# Mutating a nanobody against UPF0102 protein DDW65_07900

The nanobody covers a helix face, a neighbouring strand edge and part of an N-terminal loop on its target, UPF0102 protein DDW65_07900 from a Bacillota bacterium. All structures and binding effects described here are computed, and none is measured.

Target sequence: MNLSKNIKMNSLSNKKDLGDWGENIAAEFLKKQGYLVIDRKFSCPYGEIDLIAREGPIWCFVEVKTRNSSSFGYGYQGVTRLKQKHIIKVAQYYLNQAALYDAPARFDIVSIDLVSTADYKISLIRNAFYMS

Starting nanobody: QVQLQESGGGLVQAGGSLRLSCAASGTTDGILMWGWYRQAPGKEREFVATILASGITNYADSVKGRFTISRDNAKNTVYLQMNSLKPEDTAVYYCAVIRLTKDSEWRLKQYWGQGTQVTVSS

Numbering runs sequentially along each chain and follows no antibody scheme. At the start, the binder's CDR1 and CDR2 loops lie on the target helix around W21, I25, E28 and K32. CDR3 also touches this helix and pairs its backbone with target A118, Y120 and I122. Each trial mutates the reference, meaning the best design so far.

Trial 1. R107T increases predicted affinity and enters the reference. The CDR3 arginine lies against target V115 and K121 and forms a salt bridge with D119, whereas threonine only rests on D119. These contacts do not explain the gain.

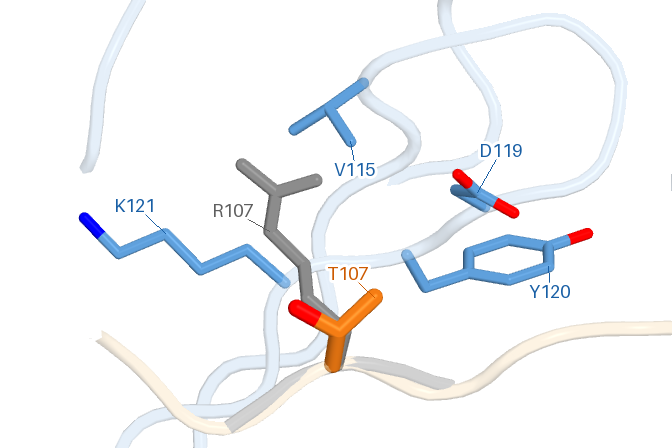
R107T beside target V115, D119 and K121, with the old side chain gray, the new one orange and target residues blue. Throughout, dashed lines are the polar contacts of just the one model drawn; a bond that most other predictions lack is treated as absent in the text.

Trial 2. With A53N+W106T+L108Y, the modelled interaction gets much weaker. Binder A53 only grazes target E28, but W106 covers target F29 and Q33, and L108 sits against I25, Y120 and I122. The variant cannot be placed reliably. Disturbed CDR3 packing is a plausible cause, though no mutation is isolated.

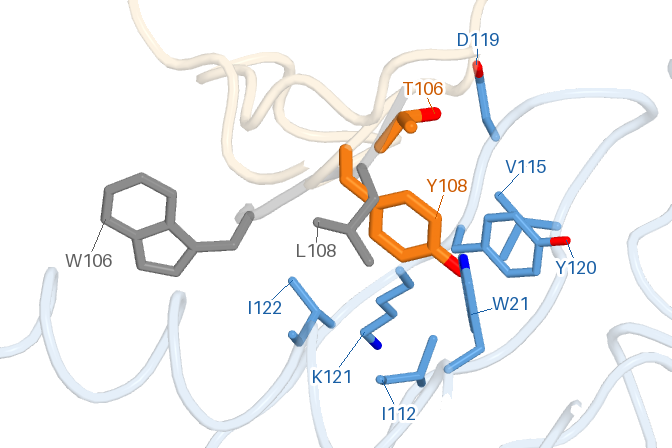
L108Y and W106T overlaid on the reference pose, near target W21, Y120 and I122.

Trial 3. Q110L decreases predicted affinity. This CDR3 position keeps its backbone hydrogen bond to target A118, but leucine loses glutamine's packing against M9 and A118. Added hydrophobicity alone seems insufficient here.

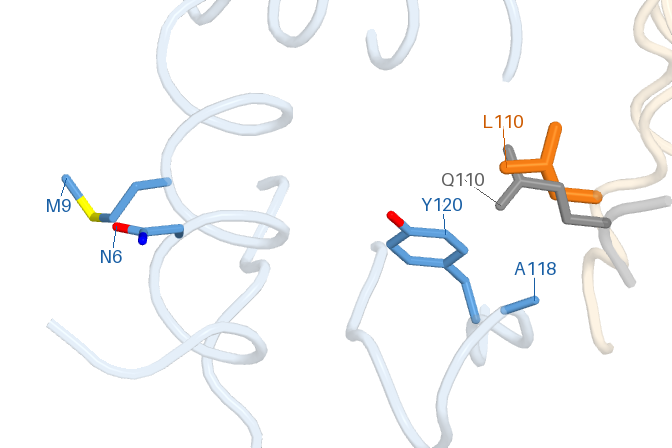
Q110L near target M9, A118 and Y120.

Trial 4. L52D+N58S+Q110I makes the modelled interaction weaker. In CDR2, L52 lies against target N24 and E28; aspartate loses N24 and brings a negative charge close to E28. Binder position 58 skims target N24 either way. I110 keeps glutamine's contacts and adds target Y120, while binder W112 gains target I7. Charge repulsion may outweigh the extra packing.

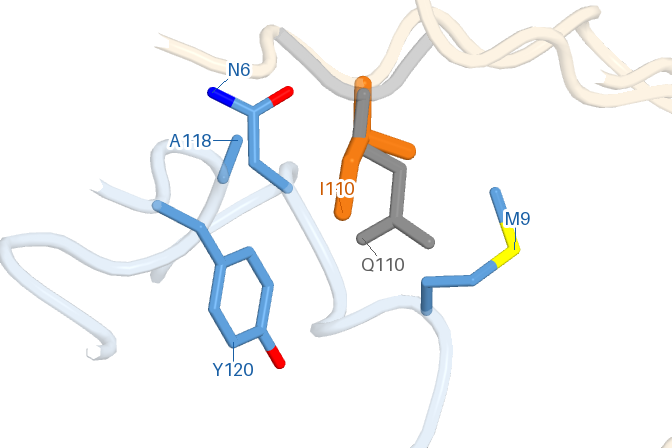
Q110I near target M9, A118 and Y120.

Trial 5. For L32N+L52R+L108W, predicted affinity decreases sharply. Binder L32, in CDR1, contacts target I25, E28 and K32, while L52 lies on the same helix and L108 spans helix and strand. No dependable pose emerges, so the effects of added polarity and added bulk cannot be separated.

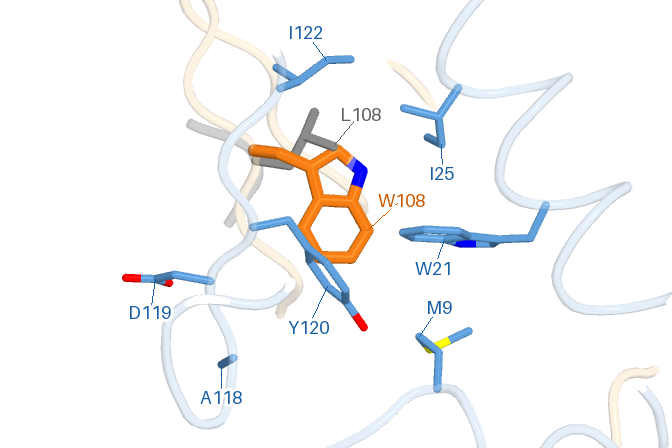
L108W overlaid on the reference pose, among target I25, Y120 and I122.

Trial 6. S54Y makes the modelled interaction much weaker. The CDR2 serine hydrogen-bonds to target E28 and K31. Tyrosine keeps the backbone bond to E28 but replaces the side-chain bonds with packing. Binder A53 gains a backbone bond to E28, while Q110 loses its own to target A118. A small hydroxyl side chain apparently suits this charged patch better than a ring.

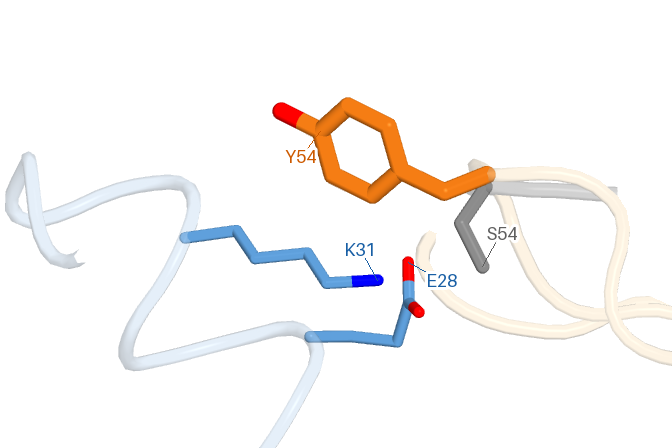
S54Y beside target E28 and K31.

Trial 7. L108K greatly decreases predicted affinity. Leucine nestles among target I25, Y120 and I122, and the lysine variant has no trustworthy placement. This single mutation shows the position's sensitivity, probably reflecting the cost of burying a charge among hydrophobic side chains.

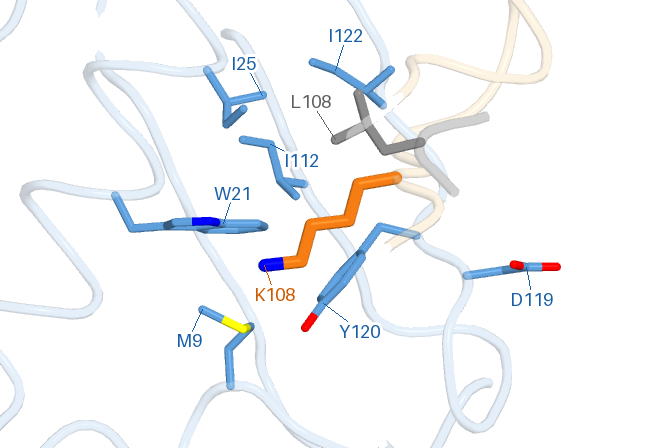
L108K overlaid on the reference pose, among target I25, Y120 and I122.

Trial 8. With S54G+I56V+L108Y, predicted affinity decreases steeply. Glycine removes the hydroxyl that bonds to target E28 and K31, and tyrosine adds bulk where leucine meets target I25 and I122. Binder I56 only brushes target K31 and R40, so the other mutations are likelier causes, but the variant's pose is uncertain.

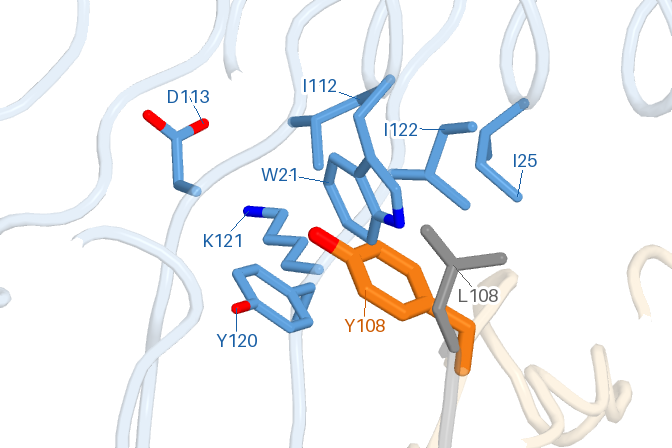
L108Y overlaid on the reference pose, near target I25, I112, Y120 and I122.

Trial 9. L52Q+L100Y+Q110L leaves the modelled interaction far weaker. In the reference, binder L52 covers target N24 and E28, L100 covers F29 and K32, and Q110 meets M9 and A118. The new contacts cannot be assigned with confidence. Q110L is unfavorable alone, and replacing the helix-facing leucines may compound that loss.

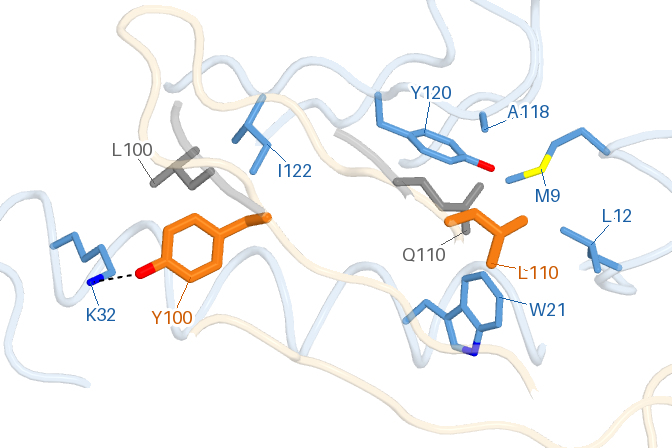
Q110L and L100Y with target M9, K32, A118 and Y120.

Trial 10. S54D+L100H+Q110N greatly decreases predicted affinity. The binder shifts to another pose: position 54 moves from target E28 and K31 to K15 and L18, position 100 moves from F29 and K32 to W21, and position 110 loses its bond to A118. Repulsion between aspartate and target E28 could help dislodge the original arrangement.

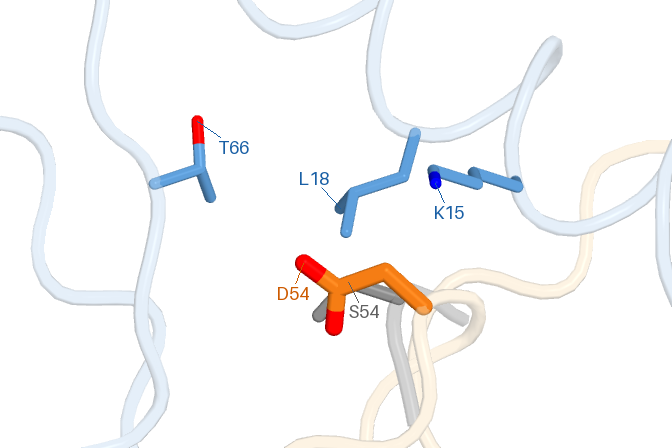
S54D near target K15, L18 and T66, with the reference binder overlaid on the variant's pose.

Trial 11. M33Q leaves predicted affinity about unchanged and is not kept. The CDR1 methionine lies against target W21 and I25, whereas glutamine hydrogen-bonds to W21. Binder R45 gains target I7, but I98 loses target I25 and Q110 loses its backbone bond to A118. Gains and losses seem to cancel.

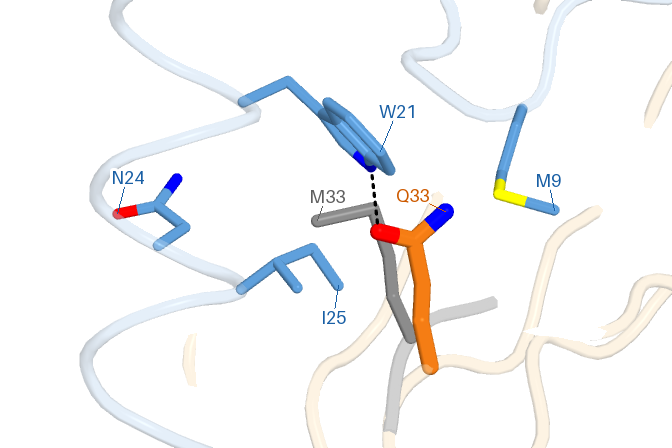
M33Q beside target W21, N24 and I25.

Trial 12. With N58S+T107R+Q110I, the modelled interaction gets stronger, and this variant becomes the reference. The restored R107 regains target V115, K121 and the D119 salt bridge. I110 keeps its hold on target A118 and trades M9 for W21 and Y120, while position 58 still skims N24. Isoleucine against aromatic rings is a plausible source of the gain, since arginine fares worse than threonine in trial 1, but no mutation is isolated.

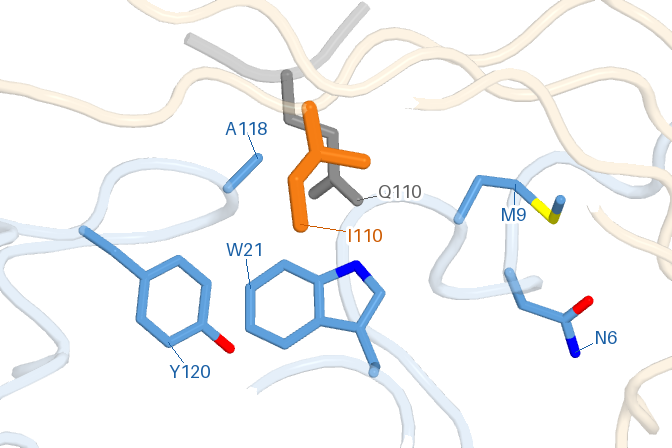
Q110I among target M9, W21, A118 and Y120.

Trial 13. K109N decreases predicted affinity. The CDR3 lysine lies along target D119 and forms a salt bridge with it. Asparagine offers only a hydrogen bond, which probably cannot replace the charge pairing and packing.

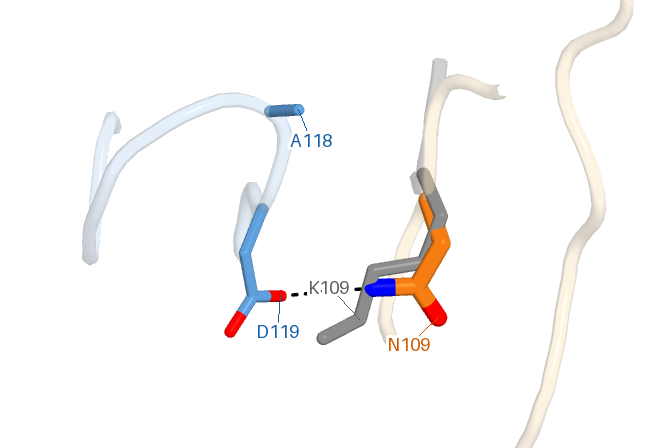
K109N beside target A118 and D119.

Trial 14. For I98V+E105P+L108F, the modelled interaction gets much weaker. These CDR3 mutations shorten a side chain on target W21 and I25, remove the salt-bridge partner of target K121, and enlarge the residue facing Y120 and I122. Proline also restricts the backbone. With no reliable pose, the cause stays unresolved.

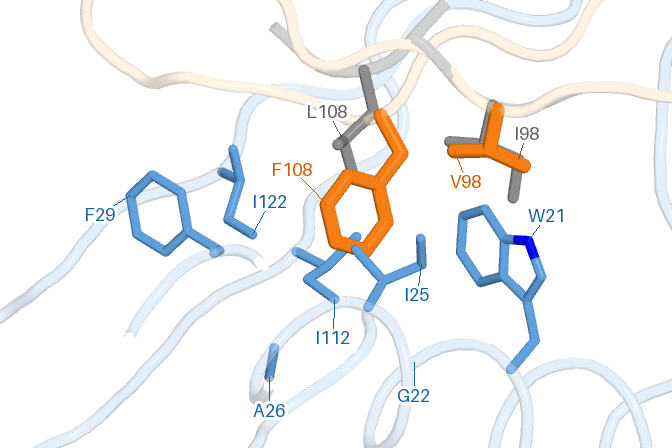
L108F and I98V overlaid on the reference pose, near target W21, I25, F29 and I122.

Trial 15. I98P sharply decreases predicted affinity. Isoleucine rests on target W21 and I25, but the variant docks differently, with proline against target N96 and a backbone hydrogen bond to Q92. Proline may distort the base of CDR3 as well as giving up hydrophobic contact.

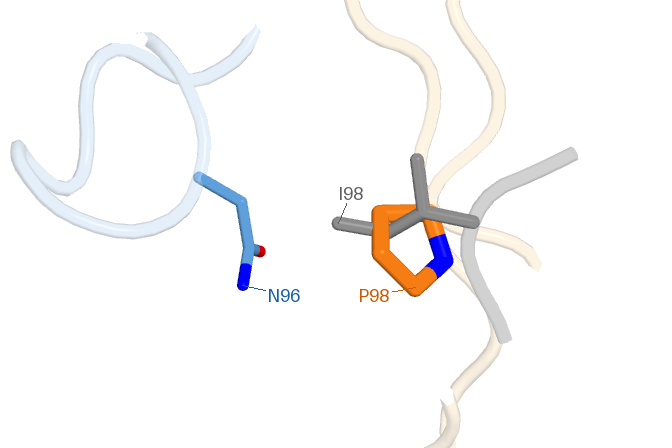
I98P near target N96, with the reference binder overlaid on the variant's pose.

Trial 16. After I56V, the modelled interaction holds roughly steady, and the reference stays. The CDR2 isoleucine hardly reaches target R40 and valine makes no lasting contact, so there appears to be little to lose.

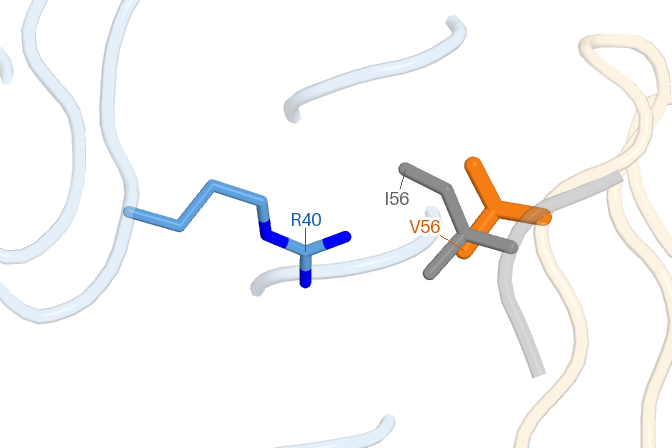
I56V near target R40.

Trial 17. G30N has little effect on predicted affinity and is not carried forward. The CDR1 glycine has no stable target contact. Asparagine adds a hydrogen bond to target K32, but binder L32 loses target I25, which may offset it.

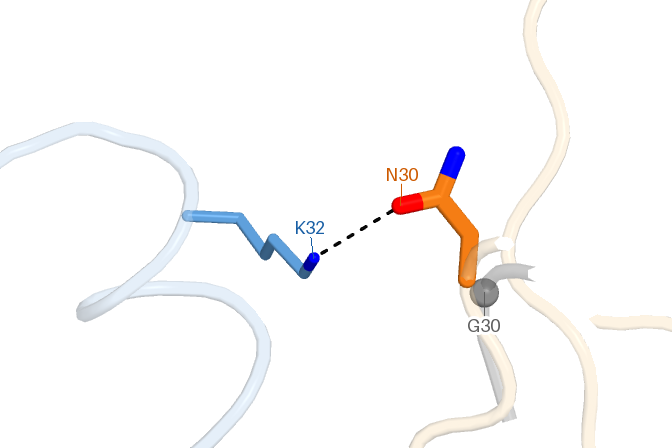
G30N beside target K32.

Trial 18. S54G+L108Y+K109R makes the modelled interaction far weaker. Glycine loses the hydrogen bonds to target E28. Y108 keeps leucine's contacts and adds target I112, while R109 retains the D119 salt bridge without the packing. Binder Y37 gains target W21, but L32 loses target I25 and K32, and I110 no longer presses against A118. Tyrosine can be accommodated in this model, though its bulk and the missing serine may loosen the surrounding interface.

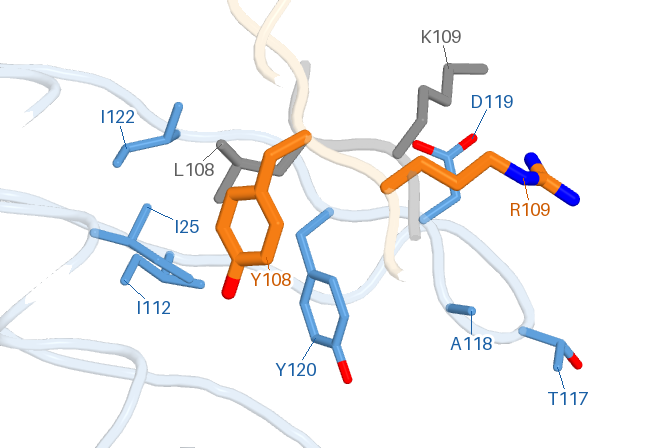
L108Y and K109R with target I25, I112, D119, Y120 and I122.

The best design overall comes from trial 12 and has higher predicted affinity than the start. Because position 107 returns to arginine, its net mutations are N58S+Q110I. Its interface is modelled with confidence.

Final nanobody: QVQLQESGGGLVQAGGSLRLSCAASGTTDGILMWGWYRQAPGKEREFVATILASGITSYADSVKGRFTISRDNAKNTVYLQMNSLKPEDTAVYYCAVIRLTKDSEWRLKIYWGQGTQVTVSS

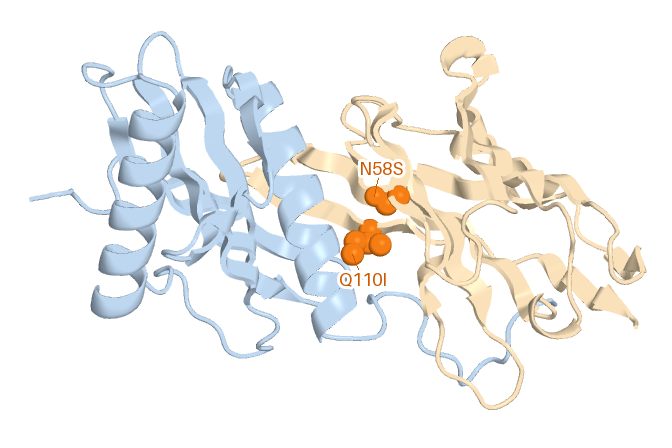
The final complex, with the target pale blue, the binder pale orange and side chains that differ from the start as orange spheres.

The predictions favor a CDR3 whose backbone at 106, 108 and 110 pairs with target I122, Y120 and A118. Hydrophobic binder residues L32, M33, L52, I98, L100, W106 and L108 cover the adjacent helix, although glutamine is tolerated at 33. Every variant replacing L108 fares much worse, with only lysine tested alone. At 110, the best design has isoleucine reaching target W21 and Y120, whereas leucine is unfavorable.

Around this core, the predictions favor a small hydrogen-bonding serine at 54 facing target E28 and a positive lysine at 109 facing D119. Position 107 can take threonine or arginine, and the mutations tried at 30 and 56 matter little alone. The changes to avoid are acidic residues near target E28, a large ring at binder 54, proline at 98, and charge or probably extra bulk at 108.